# Designing a minibinder for a Bacillaceae HEPN domain-containing protein

Target sequence: MFDWHKYLNLAQELSEKDDEEFKRSAISRAYYSAYCNARNFLESKGLGLIPGKKNDHQAIWNAFSKLKGADLVSIATTGDRLKQKRKKADYDDRINNLDKITKRAITEAETINSIINENL

Starting binder: SKNKTPKELLVEALDTEAFQIADKLSTFAKMIYLAGSPQAERVTEIYDQVEDLDNQVLATNDPEEIKAIIAELKEREAMLEEIEAQD

Modelled complex:
């Protein structure tokens, strides 16, 4: 089974490179590291989405708001923010403060993965 | 990469503080809303203001602007604490 933490490691490496395509790629890899770990966490707890919604990114993050514990609820808000940064990185022709956005995206993914690991 | 200037280090520290406060407040507001607060409309307005303040932090590298945004965030923290106490 692929270890989605490897995408976070890749994001960290890419973020240290100067060119914009590396930083944009770092944001995208950080997002998918967190998203896939979050999806797998919900599935492992019997909280997976119904068929037809399993690829609904918003539904995955929203599902965490229904869990007990401030840490798990915070994944919903952090995941929403990271998703918006990924959308900017993947689709926006111009991004202001890309270096700051990249560092934030990596921190958000680290936070999500850490909370998931603590609740396994 | 180059050594960071004192201004760059200050901006990073302020950005980290602003990020941590905004994240805490978004979660706090969401938990108040999900608990069924009778002030749900006011809580939603505060949640949206926190999101806008975080976006303003992302748009600036001026430490004085970030400090002002942190003060705005702390005011929203007090508002959420008041709502929770009233609920």
């Amino acid at each position: 089974m692929f270890d989605w933490h490897k995408y976070l490691n890749l994001a960290q490496e890419l973020s240290e490179k100067d060119d914009e395509e590396f930083k944009r790629s770092a944001i995208s890899r950080a997002y998918y590291s967190a998203y896939c770990n979050a999806r797998n966490f919900l599935e492992s707890k019997g909280l997976g989405l119904i068929p037809g919604k399993k690829n609904d990114h918003q539904a995955i993050w929203n599902a965490f708001s229904k869990l007990k514990g401030a840490d798990l609820v915070s994944i919903a808000t952090t995941g929403d923010r990271l998703k918006q940064k990924r959308k900017k990185a993947d689709y926006d022709d111009r991004i202001n403060n890309l270096d700051k956005i990249t560092k934030r995206a990596i921190t958000e993914a680290e936070t999500i993965n850490s909370i998931i690991n603590e609740n396994l | 990469s180059k050594n960071k200037t004192p201004k760059e280090l200050l901006v990073e520290a302020l950005d980290t503080e602003a990020f941590q406060i905004a994240d805490k407040l978004s979660t706090f507001a969401k938990m108040i809303y999900l608990a069924g607060s009778p002030q749900a409309e006011r809580v939603t307005e505060i949640y949206d203001q926190v999101e806008d303040l975080d976006n303003q932090v992302l748009a600036t590298n001026d430490p004085e602007e970030i400090k002002a945004i942190i003060a705005e965030l702390k005011e929203r923290e007090a508002m959420l604490e008041e709502i929770e106490a009233q609920d």

Every structure and outcome here is a computed prediction, with no experiment behind it.

## D15E/N61S

Q: Is D15E/N61S predicted to bind better or worse than the starting design?

A: Worse. Asp15, in the binder's first helix, forms salt bridges with target Lys100 and Arg104; the longer glutamate keeps only the Lys100 bridge. At binder loop position 61, serine hydrogen-bonds to Lys100 instead of Asn97. Keeping the charge may not suffice if the reach changes, though either edit could be responsible.

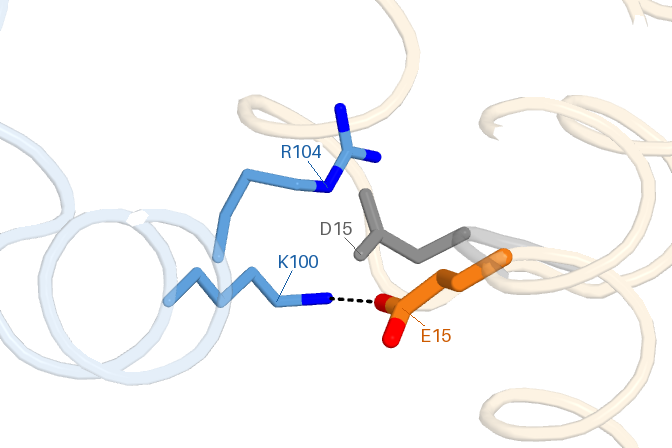
D15E beside target Lys100 and Arg104, with the old side chain gray, the new one orange and target residues blue. Here and below, any dashes link polar atoms that lie close in one sampled model; the discussion ignores those that don't recur across predictions.

## S26V/L58D

Q: Is the computed effect of S26V/L58D beneficial, detrimental or neutral?

A: Detrimental. Valine in the first helix still rests on target Thr77 but lacks serine's hydrogen bond to Arg81. In the second helix, Asp58 trades leucine's packing against target Lys100 and Arg104 for a salt bridge with Arg104. The long stems of these basic residues may suit a nonpolar partner here.

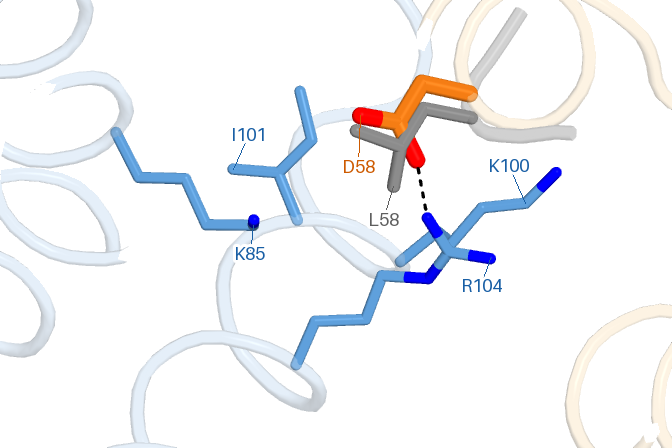
L58D among target Lys85, Lys100, Ile101 and Arg104.

## K4L/E12I

Q: Does K4L/E12I enhance predicted binding?

A: No, it falls sharply. Leucine in the binder's opening loop removes a positive charge near target Lys103 and makes no lasting contact. Ile12, in the first helix, gives up glutamate's salt bridge and only grazes that lysine. These small changes do not readily explain so large a drop.

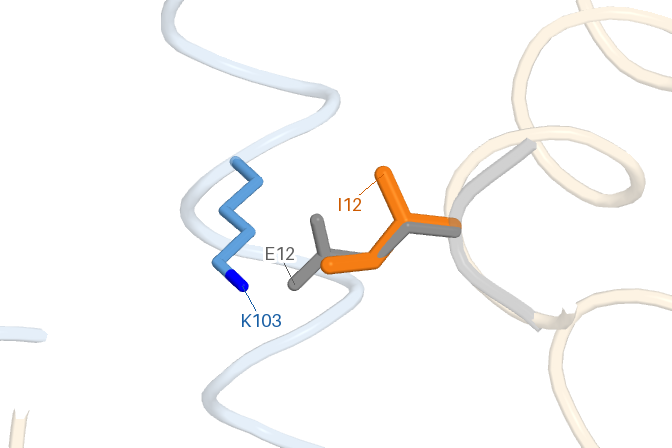
E12I next to target Lys103.

## E12I/D23E

Q: Would E12I/D23E be expected to bind better or worse than the current lead, still the starting design?

A: Neither; about the same, so the lead stays. The bridge to target Lys103 disappears again. Glu23, in the first helix, preserves aspartate's bonds to target Thr78 and Arg81 but approaches the like-charged Glu108. Unless D23E compensates, the Lys103 bridge seems dispensable, which casts suspicion on K4L in the previous variant.

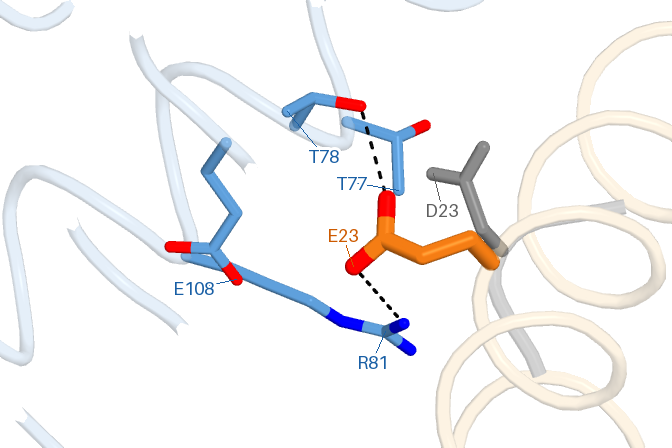
D23E with target Thr77, Thr78, Arg81 and Glu108.

## D15H/S26T

Q: Which label fits D15H/S26T in the model: beneficial, detrimental or neutral?

A: Strongly detrimental. The binder cannot be placed reliably, so its new contacts are unknown. Histidine removes the negative charge facing target Lys100 and Arg104, while threonine adds a branch beside Thr77. Either might disturb the fit.

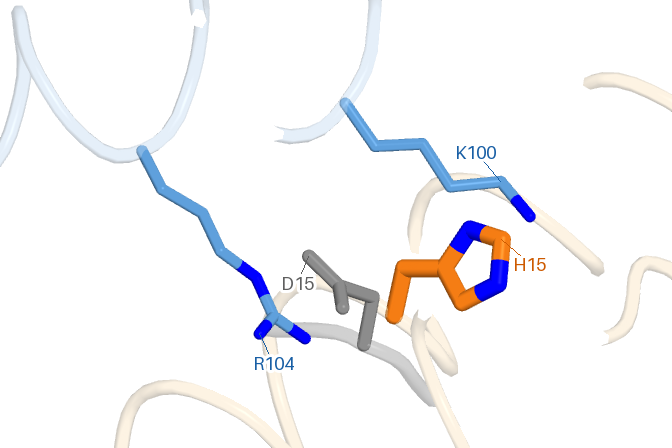
D15H near target Lys100 and Arg104.

## E51T/L58K

Q: Is modelled binding enhanced by E51T/L58K?

A: No, it is greatly diminished, and again no dependable binding arrangement emerges. Threonine removes the second-helix acid that paired with target Arg81. Lysine puts a positive charge where leucine lay against target Lys100 and Arg104, making repulsion a plausible cause.

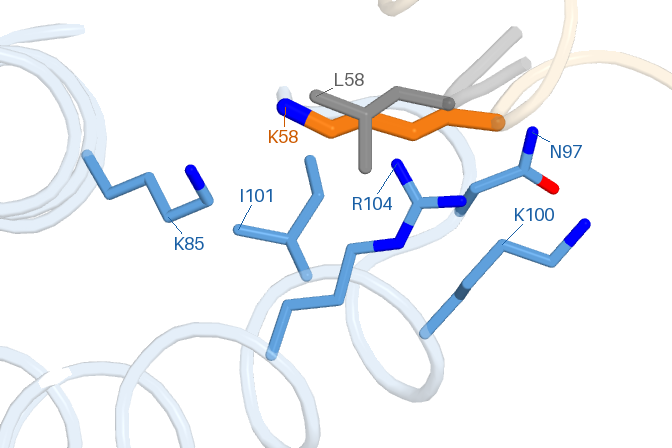
L58K with target Lys85, Asn97, Lys100, Ile101 and Arg104.

## D15N/F19W

Q: Should D15N/F19W bind better or worse than the current lead?

A: About the same, by prediction, and neither edit is kept. Asn15 replaces aspartate's salt bridges with a hydrogen bond to target Lys100. One turn along, Trp19 covers target Arg104, Thr107 and Glu108 as phenylalanine did. A neutral, aspartate-shaped residue seems tolerable at 15, at least alongside the larger ring.

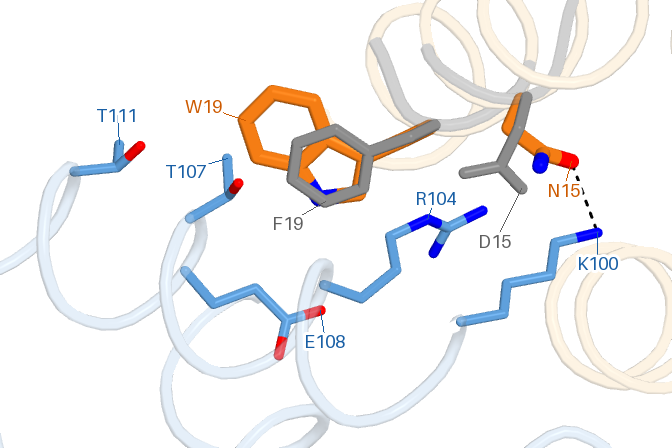
D15N and F19W facing target Lys100, Arg104, Thr107 and Glu108.

## V57D/L58Y

Q: Does V57D/L58Y come out beneficial, detrimental or neutral?

A: Highly detrimental to predicted binding. Near the end of the second helix, Asp57 adds salt bridges with target Lys100 and Arg104. Tyr58 reaches target Lys85, packing and hydrogen-bonding there, but no longer lies against Lys100. The added bonds do not explain the result; stripping water from these polar groups may cost more than they return.

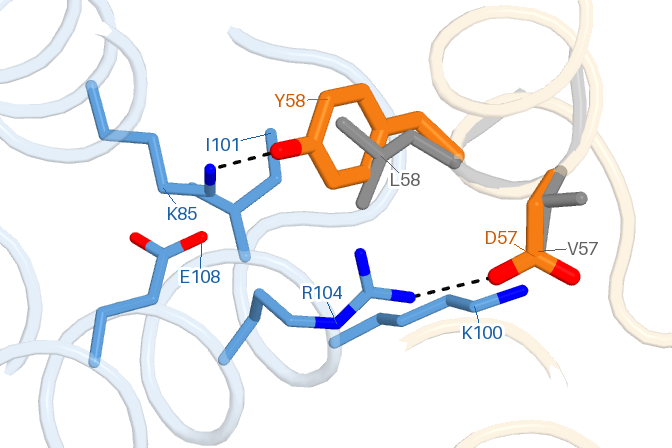
V57D and L58Y among target Lys85, Lys100, Ile101 and Arg104.

## T27K/E51S

Q: Does T27K/E51S strengthen computed binding?

A: No, it is diminished. Lys27, in the first helix, still touches target Ser74 but loses threonine's hydrogen bond to Thr77. Ser51 abandons the salt bridge with target Arg81 and offers nothing in its place. Binder Asp23 also loses its bond to Thr78, suggesting a disturbance beyond the edited sites.

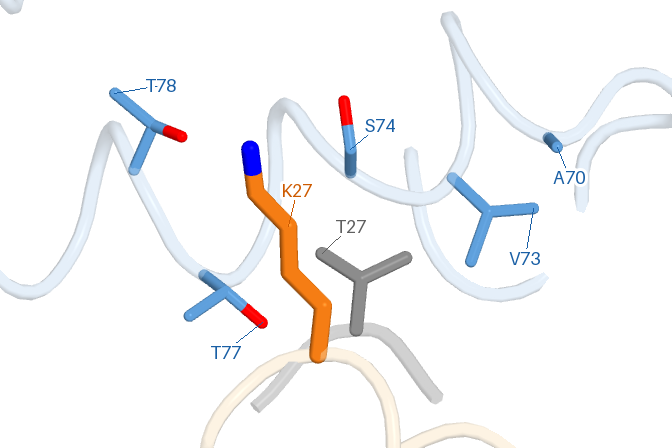
T27K beside target Ala70, Val73, Ser74 and Thr77.

## A13K/E51I

Q: Is A13K/E51I predicted to bind better or worse than the current lead?

A: Better, and both edits carry forward. Position 13, in the first helix, has no persistent target contact before or after. Ile51 replaces the salt bridge to target Arg81 with packing against it. Nonpolar cover for the arginine, which the smaller serine did not supply, may be the advantage, although A13K could contribute indirectly.

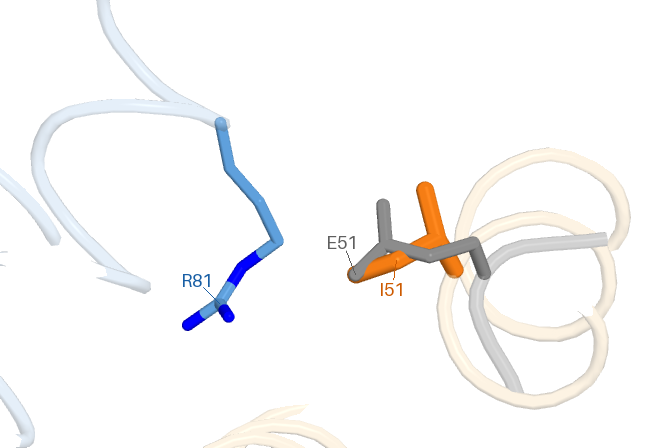
E51I against target Arg81.

## D15W/A22G

Q: In the model, is D15W/A22G beneficial, detrimental or neutral?

A: Severely detrimental. Trp15 leans on target Lys100 but cannot form aspartate's salt bridge. Gly22 loses alanine's faint contact with target Arg81, and glycine's flexibility may loosen the first helix. Between them, binder Phe19 loses its hold on target Thr107 and Glu108.

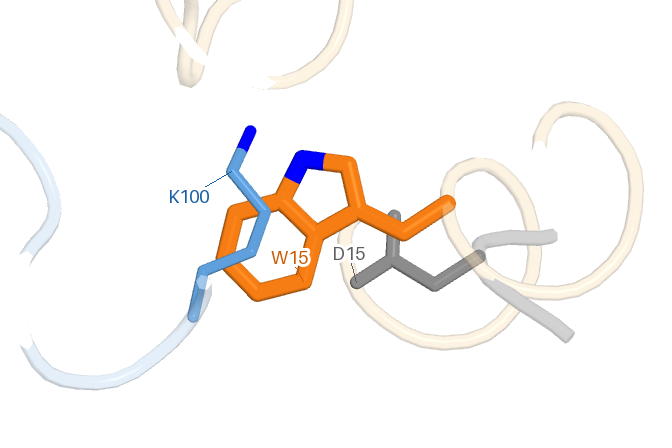
D15W beside target Lys100.

## D15T/L58F

Q: Is predicted binding enhanced by D15T/L58F?

A: No, it is much diminished. Thr15 touches target Lys100 without a salt bridge. Phe58 spreads across target Lys85, Lys100, Ile101 and Arg104, while binder Phe19 again slips off Thr107 and Glu108. The wider packing apparently cannot offset the lost polar pairing, or the ring itself fits poorly.

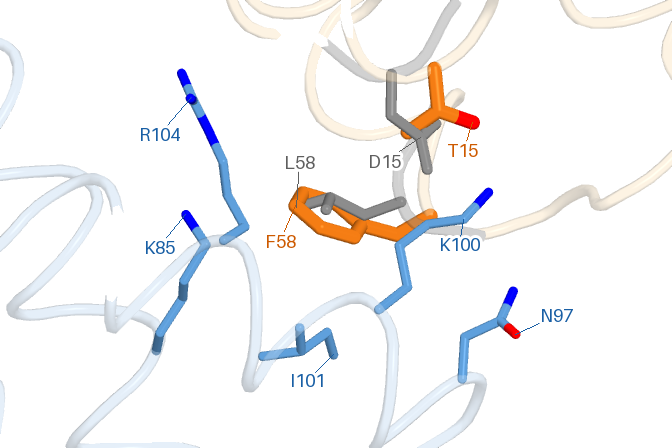
D15T and L58F with target Lys85, Lys100, Ile101 and Arg104.

## V57Q/K67R

Q: Would V57Q/K67R be expected to bind better or worse than the current lead?

A: Better, making it the new lead. Gln57 keeps the backbone hydrogen bond to target Lys100 and adds a hydrogen bond to Arg104, while binder Leu58 settles back against Lys100. Position 67, in the third helix, has no lasting target contact as lysine or arginine. Glutamine's long, neutral polar arm is the likelier contributor, though it is not tested alone.

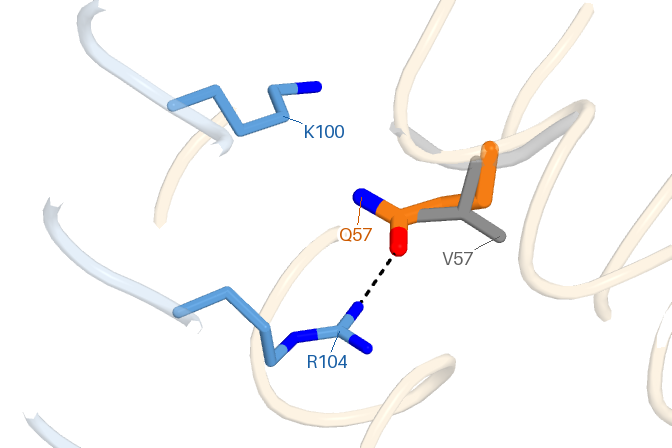
V57Q near target Lys100 and Arg104.

## S26A/D54E

Q: What is the computed label for S26A/D54E: beneficial, detrimental or neutral?

A: Beneficial, and both edits join the lead. Ala26 drops serine's hydrogen bond to target Arg81 but stays against Thr77; since the valine and threonine variants fared poorly, small size may matter more than that bond. In the second helix, Asp54 reached only Arg104 in the preceding lead, whereas the longer Glu54 bridges both Arg81 and Arg104, though it remains near target Glu108. Binder Leu58 extends its packing to Lys85 and Ile101, while Gln57 loses its bond to Arg104.

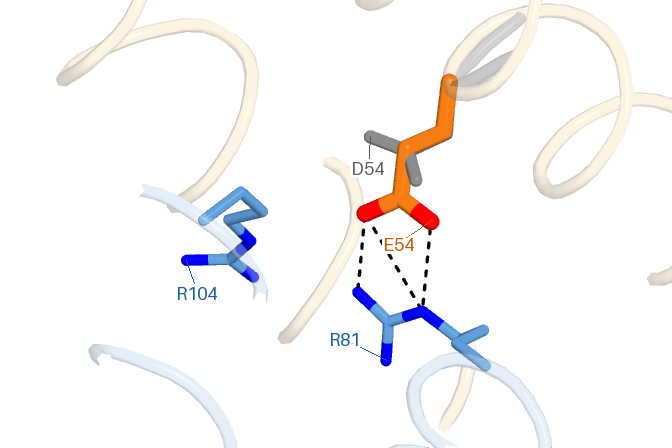
D54E with target Arg81 and Arg104.

## D15W/T60S

Q: Does D15W/T60S enhance modelled binding?

A: No, it drops steeply. Tryptophan again sacrifices the salt bridge to target Lys100. In the loop after the second helix, Ser60 only brushes Asn97 and Lys100, losing threonine's backbone hydrogen bond to that lysine. Binder Glu54 also releases Arg104. A repeated large loss with D15W suggests that this position dislikes bulk.

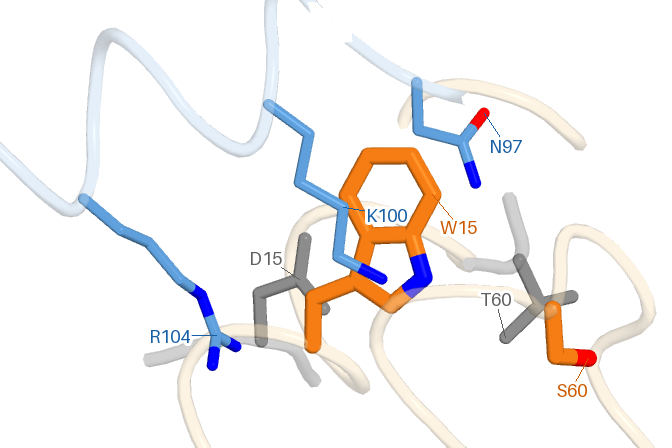
D15W and T60S around target Asn97, Lys100 and Arg104.

## K30Y/N61A

Q: Is K30Y/N61A predicted to bind better or worse than the current lead?

A: Far worse. Tyr30, in the first helix, retains lysine's packing on target Ser65, Val73 and Thr77 and adds Ala76. Ala61 cannot make asparagine's hydrogen bonds to target Asn97 and Lys100, and binder Leu58 withdraws from Lys85 and Ile101. Losing the loop's anchor may outweigh the extra packing.

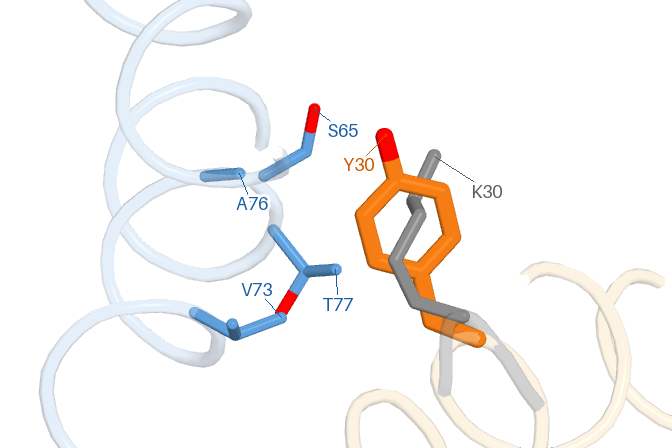
K30Y against target Ser65, Val73, Ala76 and Thr77.

## L58M/A59P

Q: Is the predicted effect of L58M/A59P beneficial, detrimental or neutral?

A: Detrimental. Met58 keeps most of leucine's contacts and gains a backbone bond to target Lys100, but misses Ile101. Pro59 loses alanine's backbone hydrogen bond to target Asn96, perhaps because its rigid ring reshapes the end of the second helix.

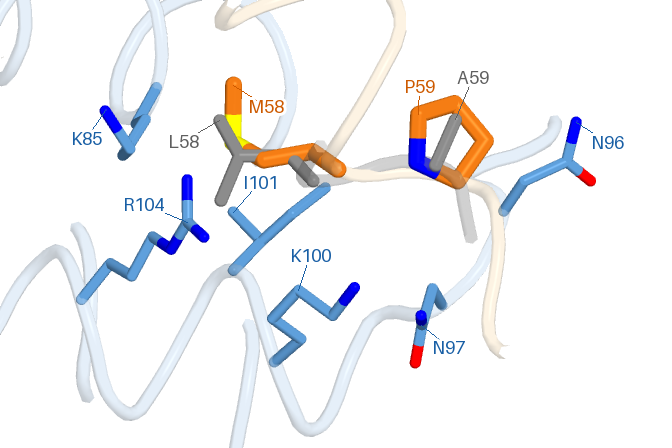
L58M and A59P near target Lys85, Asn96, Asn97, Lys100, Ile101 and Arg104.

## What this target wants

The best design carries A13K/S26A/E51I/D54E/V57Q/K67R. It has a confidently modelled interface and is predicted to bind far better than the starting design.

Final binder: SKNKTPKELLVEKLDTEAFQIADKLATFAKMIYLAGSPQAERVTEIYDQVIDLENQQLATNDPEEIRAIIAELKEREAMLEEIEAQD

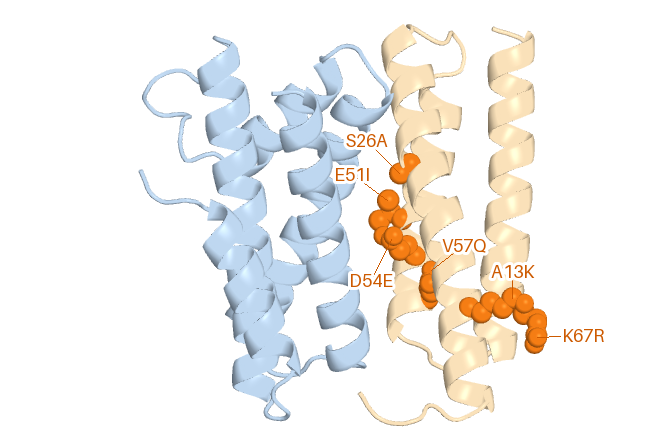
The final complex, with the target pale blue, the binder pale orange and side chains that differ from the start as orange spheres.

Because the edits come in pairs, single-position preferences are inferences. The predictions favor well-placed acids facing the target's basic patch: binder Asp15 at Lys100, and Asp23 and Glu54 at Arg81 and Arg104. They also favor nonpolar cover for that patch, with Phe19 on Arg104, Ile51 on Arg81 and Leu58 among Lys85, Lys100, Ile101 and Arg104.

Along the first helix, they favor a small Ala26 against target Thr77, with Thr27, Lys30, Met31 and Leu34 lining the surface formed by Ser65, Ala70, Val73 and Ser74. Binder residues 57 to 61 hold target Asn96, Asn97 and Lys100, largely through backbone hydrogen bonds, with a neutral glutamine favored at 57 and asparagine at 61.

The predictions disfavor variants with bulk at 15, branching at 26, small polar residues at 51, charges or rings at 58, proline at 59, or shortened side chains at 60 and 61. Extra salt bridges or broader packing alone do not ensure better predicted binding.